Designing a Minibinder Against ClpS

The surface covered by this binder is a patch of helices and loops on ClpS, the ATP-dependent Clp protease adapter protein, here from Myxococcia. It mixes aromatic and other nonpolar side chains with acidic and basic ones. The binder has 63 residues and lays two helices against it. All structures and outcomes here come from computation, and none has been measured.

Target sequence: MPKKEGALERDLQTLDKPKVQRPRLYEVLLHNDDYTTQEFVVYVLMRFFHHDAAKARQIMLHVHTRGVGVAGVFTYEVAETKAQQTIRFAREHEMPLQASIRAQEGSGGGEGSADGGGRA

Starting binder: MTRDEDVRIFREMMAEAAKRYIYLRGNLSDGSPSDREKKERYLRAMEKSFEMFLEFFREMQEQ

Folding the sequences together gives this model.
């Protein structure tokens, strides 16, 4: 009798969990330049983005070789604050480091949208 | 586990930074005067970030 089990599970989801949508997430991007030192970038990644040294070094090297890299992923307001915090700190230390934010694709659930598209 | 790894990573990065600093300082007079000015600016930035990095490392060790 799978009918009862399915109905109970559906009822519990409806009552206990209103449609909780995950907030849209934003990536904080760091941009490579010719004057910001590698040590400064690692410091920022550890201090403001809370990475350990190994992860921070990995991200720094990615920024250096690819021109841009993701420092962290947060909600919009937190990501904006982190980007501004990074820029302000860099300027105080005479580093031209640039930071920006970008919406992370696939984050933030669509509410009740019926996707009729045949996309994978 | 991560603390010992952090110390090792800091040690490696400090060694690499020191090599880069010495290389750049030894090649200050290569190239044009504007090349020298860029190198001097970068060396100055390295010195500032080095002090900040060491202070951070010291704080981690005092725990």
């Amino acid at each position: 009798m799978p009918k009862k089990e399915g109905a109970l599970e559906r009822d519990l989801q409806t009552l206990d969990k209103p449609k909780v949508q995950r907030p849209r997430l934003y990536e904080v991007l760091l941009h490579n330049d010719d004057y910001t030192t590698q040590e400064f970038v690692v410091y920022v990644l550890m201090r403001f983005f809370h990475h350990d040294a190994a992860k921070a070094r990995q991200i720094m090297l990615h920024v250096h070789t690819r021109g841009v890299g993701v420092a962290g992923v947060f909600t919009y307001e937190v990501a904006e604050t982190k980007a501004q915090q990074t820029i302000r700190f860099a300027r105080e230390h005479e580093m031209p480091l640039q930071a920006s934010i970008r919406a992370q694709e696939g984050s933030g659930g669509g509410e009740g949208s019926a996707d009729g598209g045949g996309r994978a | 586990m991560t603390r010992d790894e952090d110390v090792r990573i800091f040690r490696e990065m400090m060694a690499e930074a020191a090599k880069r600093y010495i290389y750049l300082r030894g090649n200050l007079s290569d190239g044009s005067p504007s090349d020298r000015e860029k190198k001097e600016r970068y060396l100055r930035a390295m010195e500032k970030s080095f002090e900040m990095f060491l202070e951070f490392f010291r704080e981690m060790q005092e725990q």

Every edit is to the binder. Each step modifies the running best, initially the starting binder, and is compared with it.

Problem. In helix 1, binder D6 rests on target A53 and hydrogen-bonds to its backbone, close to the like-charged target D52. In helix 2, S49 hydrogen-bonds to target T37 and lies against F40. What does D6T/S49A do to predicted affinity?

Solution. It reduces it. Both new side chains only graze the target, and binder R41 leaves target Y35, although binder M1 gains contacts. Alanine cannot replace the serine's hydrogen bond, which may matter, but the two edits cannot be separated.

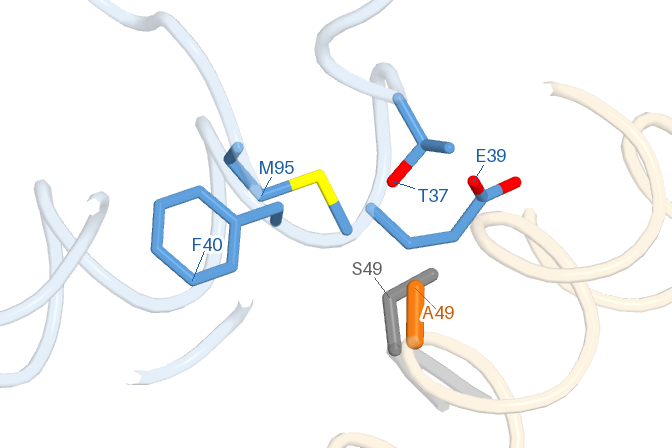
S49A beside target T37, E39, F40 and M95, with the old side chain gray, the new one orange and target residues blue. These views use one predicted model apiece and draw its polar contacts as dashes; the description keeps to bonds found in a majority of the models.

Problem. Binder M52, in helix 2, nestles against target F40, Y43 and F89. Is M52K a predicted gain or loss for binding?

Solution. Seemingly a large loss. The variant has no reliable docked position. Lysine probably brings an uncompensated charge into an aromatic pocket.

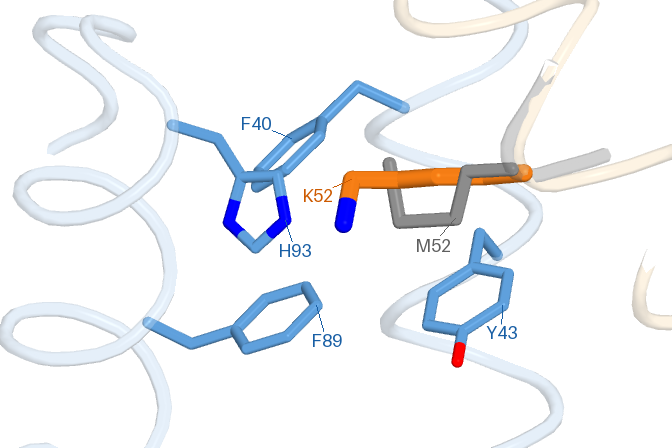
M52K overlaid on the running best's pose, with target F40, Y43, F89 and H93.

Problem. Binder R20, in helix 1, hydrogen-bonds to target Q38 and forms a salt bridge with E39. F53, in helix 2, lies against target E39 and V42. How should R20E/F53Y bind compared with the running best?

Solution. It is predicted to bind far more weakly. E20 finds no lasting partner, and Y53 keeps only target E39. Binder M46 and K48 also lose contacts. Placing an acid near E39 plausibly turns attraction into repulsion, though the tyrosine may share the blame.

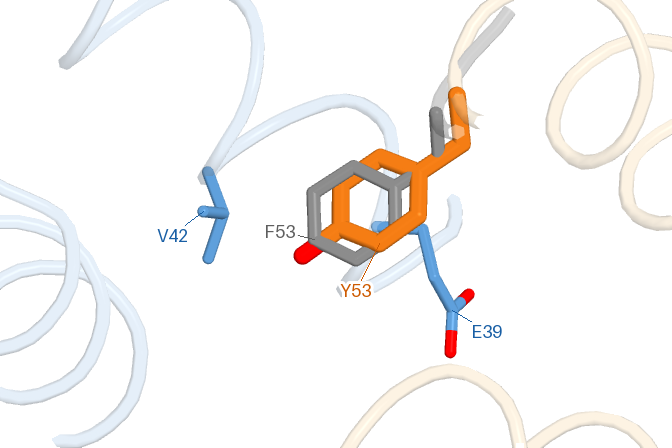
F53Y beside target E39 and V42.

Problem. Along helix 1, binder D6 holds target A53, while I9 covers target A53, A54 and R57. Would D6N/I9A be a stronger or weaker candidate?

Solution. Much weaker, the prediction suggests. N6 preserves the backbone hydrogen bond, but A9 hardly reaches target A53, and binder K38 leaves target Y35. Lost nonpolar coverage at position 9 is a likely contributor.

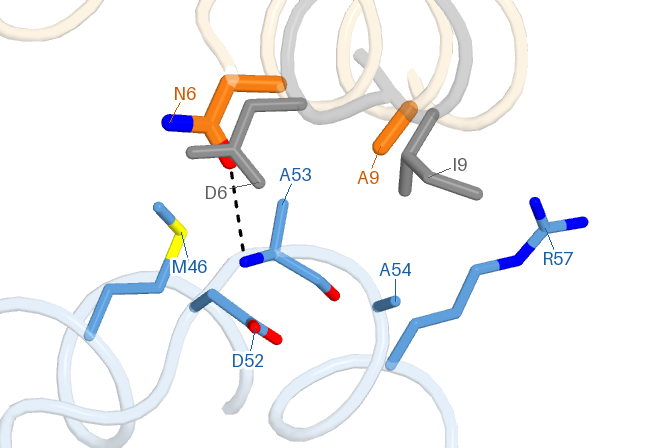
D6N/I9A beside target D52, A53, A54 and R57.

Problem. Binder R20 pairs with target E39, and E59, in helix 2, pairs with target R47. Is R20N/E59Q a stronger or weaker binder than the running best?

Solution. Weaker, as modelled. Neither amide keeps a consistent contact. Two salt bridges disappear together, so charge pairing seems useful, though the value of each is unknown.

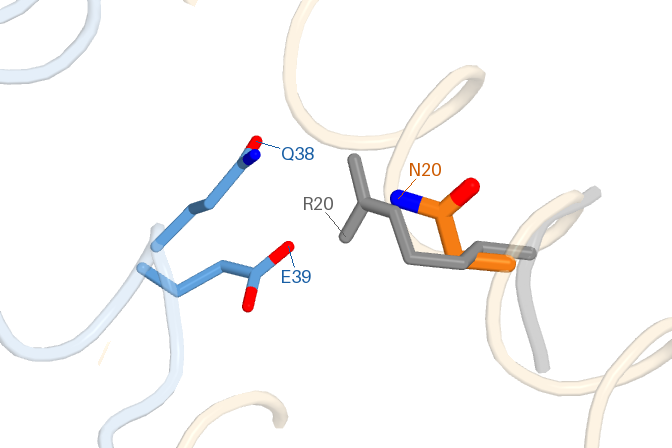
R20N beside target Q38 and E39.

Problem. Binder I9 fits against target A53, A54 and R57. What would you expect from I9W?

Solution. Expect much weaker binding. The model cannot place this variant with confidence. Tryptophan is probably too bulky where the helices approach closely. Together with step 4, this suggests a preference for a medium-sized nonpolar side chain.

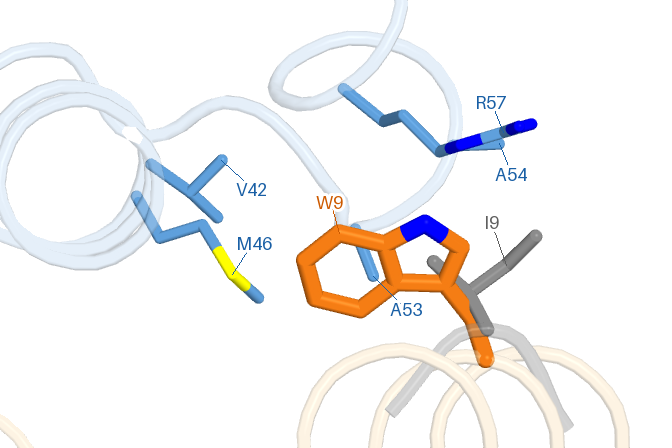
I9W beside target V42, M46, A53, A54 and R57.

Problem. Binder F53 contacts target E39 and V42. What does F53Y alone do to predicted affinity?

Solution. It reduces it. Y53 gains a hydrogen bond to the backbone of target E39 but loses V42, and binder K48 loses its salt bridge with target E94. The hydroxyl may shift the ring off its nonpolar partner. The larger drop in step 3 suggests that R20E carried its own cost.

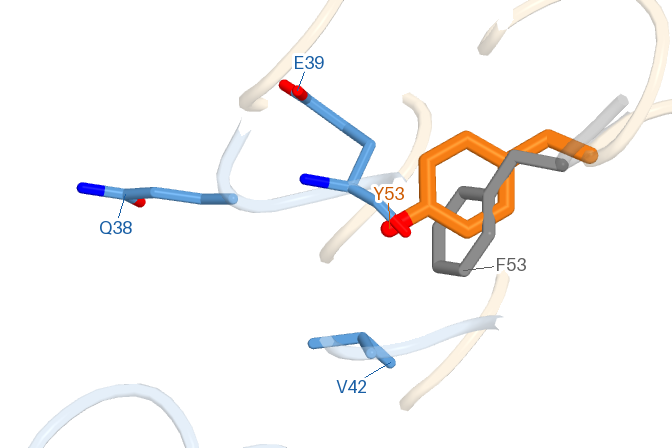
F53Y beside target Q38, E39 and V42.

Problem. Binder D6 hydrogen-bonds to the backbone of target A53, near the acidic D52. Is D6Q a predicted gain or loss?

Solution. Seemingly a gain, and it becomes the running best. Q6 only brushes target M46, D52 and A53, while binder M1 settles against target D52 and A54. Relief of charge repulsion is the likely reason. Steps 1 and 4 also removed this charge, but their accompanying edits may have hidden any benefit.

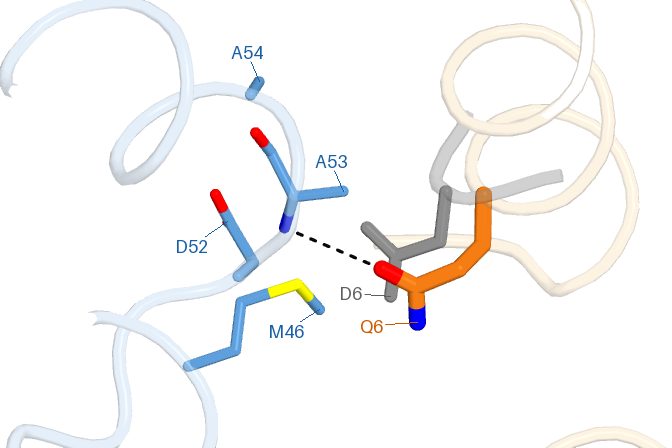
D6Q beside target M46, D52, A53 and A54.

Problem. In helix 2, binder M46 touches target T37, and F56 lies across target Y43 and the target's own M46. How should M46A/F56E bind compared with the running best?

Solution. Far more weakly, by prediction, with no dependable binding arrangement. One edit shrinks a nonpolar side chain and the other puts a charge against a nonpolar surface. Either could destabilize the interface.

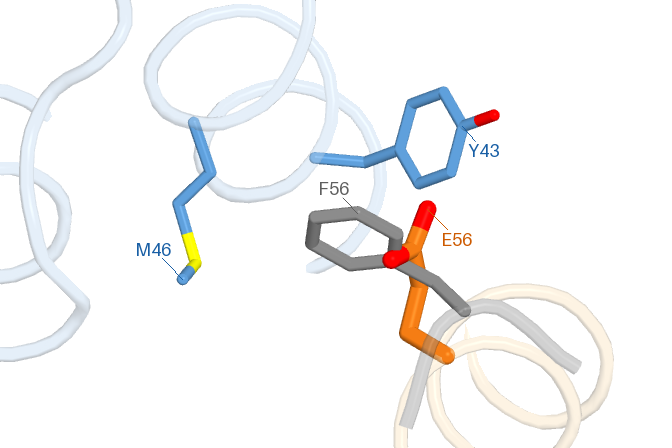
F56E overlaid on the running best's pose, with target Y43 and M46.

Problem. Binder F53 and F56 together cover target E39, V42, Y43 and M46. Would F53Y/F56D be a stronger or weaker candidate?

Solution. Much weaker in the model, which leaves its placement uncertain. F53Y alone cost less in step 7, on an earlier background, so the aspartate probably adds damage. Both variants with an acid at position 56 have fared very poorly.

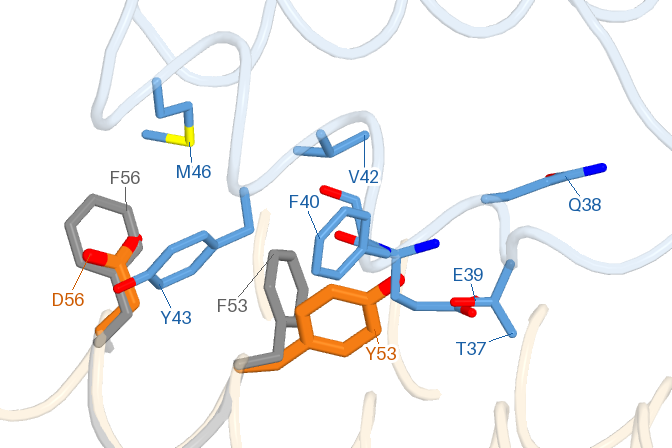
F53Y/F56D overlaid on the running best's pose, with target E39, V42, Y43 and M46.

Problem. Binder F10, in helix 1, leans on target M46, and A45, in helix 2, on target M95. Is F10M/A45N a stronger or weaker binder than the running best?

Solution. Stronger, as computed, and both edits carry forward. N45 keeps target M95 and adds a hydrogen bond to the backbone of Y35. M10 lightly touches target M46 and A53, and binder Q6 now rests on target D52. Anchoring the target loop is an attractive explanation, but neither edit is tested alone.

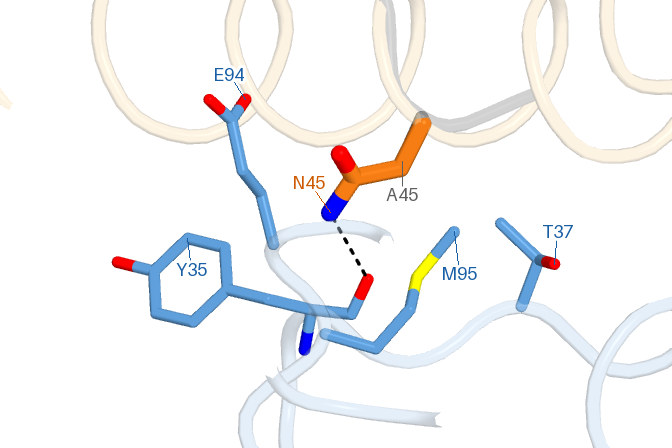
A45N beside target Y35, T37, E94 and M95.

Problem. In helix 2, binder R41 lies against target Y35, and M52 now contacts target F40, Y43, F89 and H93. What would you expect from R41Y/M52Q?

Solution. Expect much weaker binding, with no convincing pose. Glutamine is close to methionine in size but polar, so it may suit the aromatic pocket poorly. This step alone cannot clear the tyrosine.

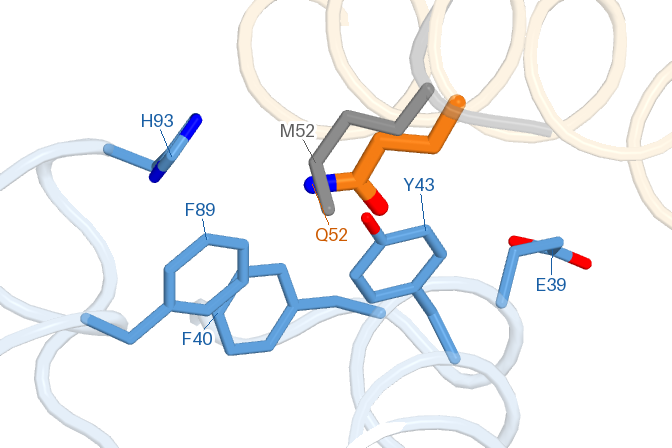
M52Q overlaid on the running best's pose, with target F40, Y43, F89 and H93.

Problem. Binder N45 holds the backbone of target Y35 and touches M95. One turn along, K48 forms a salt bridge with target E94. What does N45K/K48L do to predicted affinity?

Solution. It reduces it. K45 keeps those contacts and also hydrogen-bonds to the backbone of target E94, while L48 lies against target H93. However, the salt bridge is gone, binder K38 and R41 leave target Y35, and binder Q6 loses its packing on target A53. These losses apparently outweigh the additions.

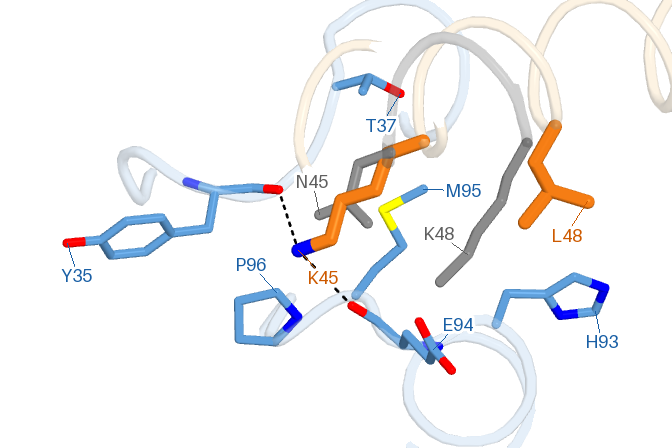
N45K/K48L beside target Y35, H93, E94 and M95.

Problem. Binder R41 rests on the ring of target Y35. Is R41Y alone a predicted gain or loss?

Solution. Seemingly a wash, so R41 stays. Y41 keeps target Y35 and hydrogen-bonds to the backbone of E94, while binder K48 gains a bond to the backbone of target H93. The extra bonds bring no evident benefit. This tolerance points to M52Q as the main trouble in step 12.

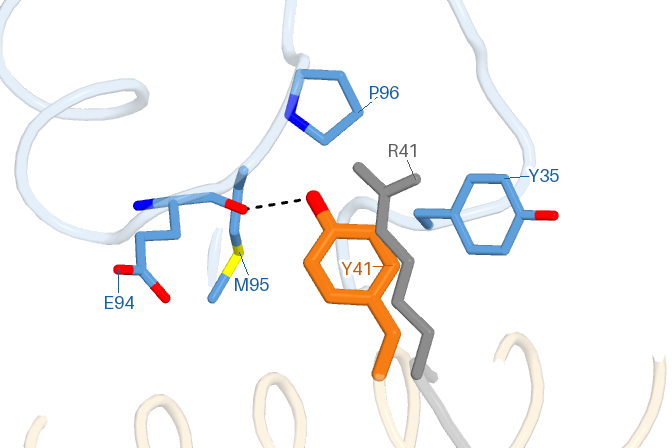
R41Y beside target Y35, E94, M95 and P96.

Problem. Binder Q6 now touches target D52 and A53 and hydrogen-bonds to the latter's backbone. M52 occupies the aromatic pocket. How should Q6N/M52L bind compared with the running best?

Solution. It is predicted to bind about equally, and neither edit is kept. N6 retains target A53 and the hydrogen bond, and L52 reaches all four pocket residues. Both swaps preserve the chemistry, which probably explains the tie.

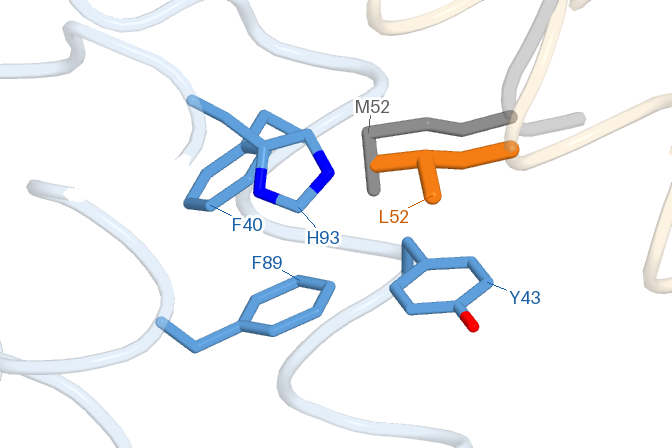
M52L beside target F40, Y43, F89 and H93.

Problem. Binder M52 sits among target F40, Y43, F89 and H93. Would M52Y be a stronger or weaker candidate?

Solution. Weaker, the model indicates. Y52 hydrogen-bonds to target H93, and binder E16 regains a salt bridge with target R57, but contact with target F89 is lost. A rigid ring may fit this pocket less well than an aliphatic side chain.

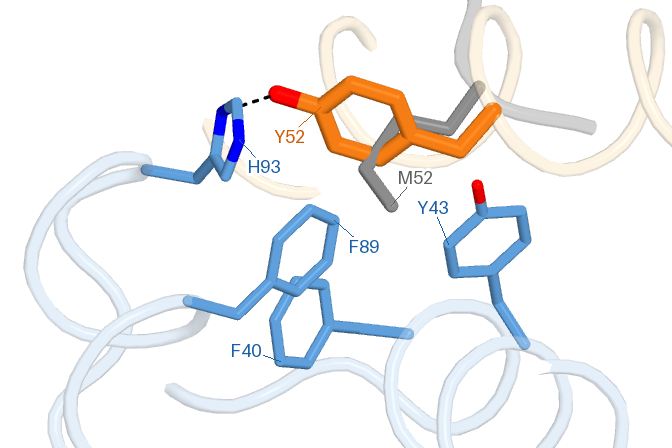
M52Y beside target F40, Y43, F89 and H93.

Problem. Binder M46 touches target T37, and M52 fills the aromatic pocket. Is M46I/M52L a stronger or weaker binder than the running best?

Solution. Stronger, by prediction, and both edits carry forward. I46 only skims target T37, while L52 keeps all four pocket contacts. Binder E55 gains a hydrogen bond to target Y43 and a salt bridge with R47, and binder K48 bonds to the backbone of target H93. Helix 2 may be better seated. M52L gave no gain alongside Q6N, so I46 or the combination may matter, though the contacts at position 46 do not show how.

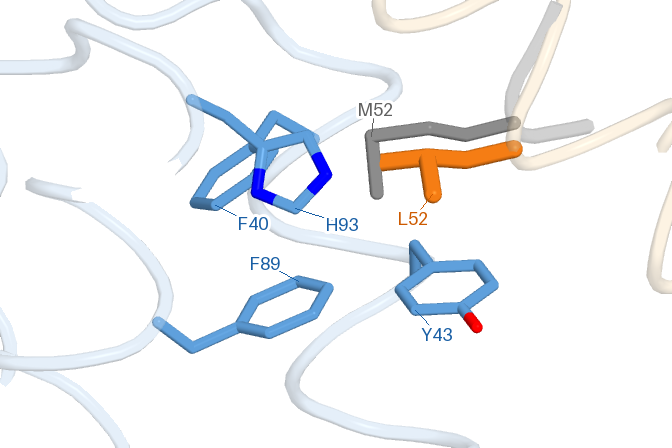
M52L beside target F40, Y43, F89 and H93.

Problem. Binder F53 still lies against target E39 and V42. What would you expect from F53R?

Solution. Expect much weaker binding. Despite the nearby acid, R53 holds no lasting contact, and binder K48 and E55 lose their new hydrogen bonds. As with tyrosine, the result suggests that this position needs nonpolar packing against target V42.

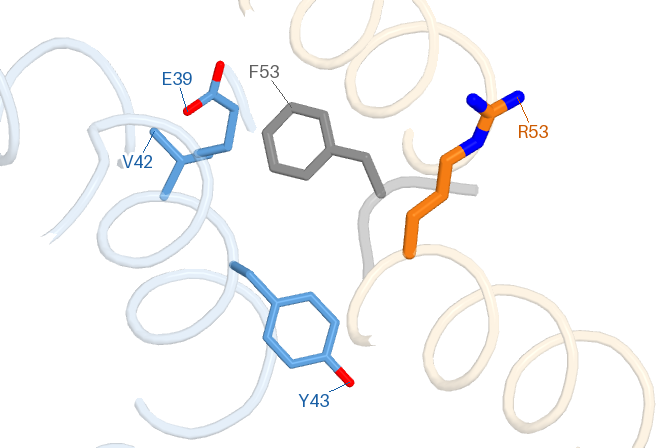
F53R beside target E39, V42 and Y43.

The overall best is the design from step 17, carrying D6Q/F10M/A45N/M46I/M52L. It is predicted to bind far better than the starting binder, and its interface is modelled with confidence.

Final binder: MTRDEQVRIMREMMAEAAKRYIYLRGNLSDGSPSDREKKERYLRNIEKSFELFLEFFREMQEQ

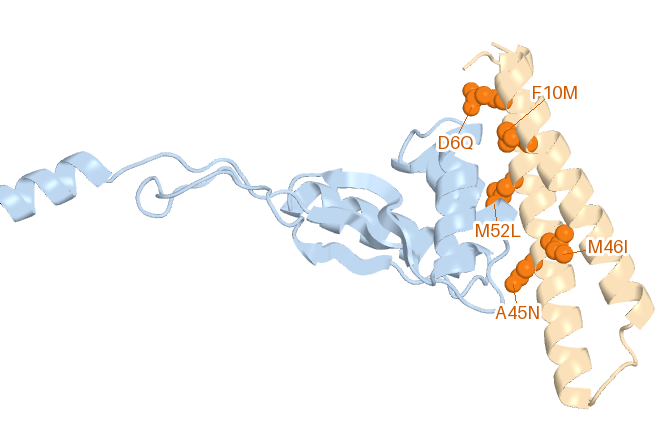
The final complex, with the target pale blue, the binder pale orange and side chains that differ from the start shown as orange spheres.

The predictions favor a nonpolar center. Binder position 52 suits leucine or methionine against target F40, Y43, F89 and H93. Phenylalanine is favored at 53, over target V42, and at 56, over target Y43 and M46. Position 9 appears to need something of isoleucine's size against target A53 and A54.

Around that center, the predictions favor a neutral amide at binder position 6, near target D52, and hydrogen bonds from binder N45 and S49 to the target's Y35 backbone and T37. They also favor complementary charges, with binder R20 and K48 facing target E39 and E94, and binder E55 and E59 facing target R47. Most of this outer evidence comes from paired edits, so individual contributions are less certain.

The predictions weigh against charged or polar replacements in the center, excess bulk at position 9, and acids facing the target's acids. They also discourage trading nonpolar packing for a hydrogen bond, as tyrosine does at both 52 and 53.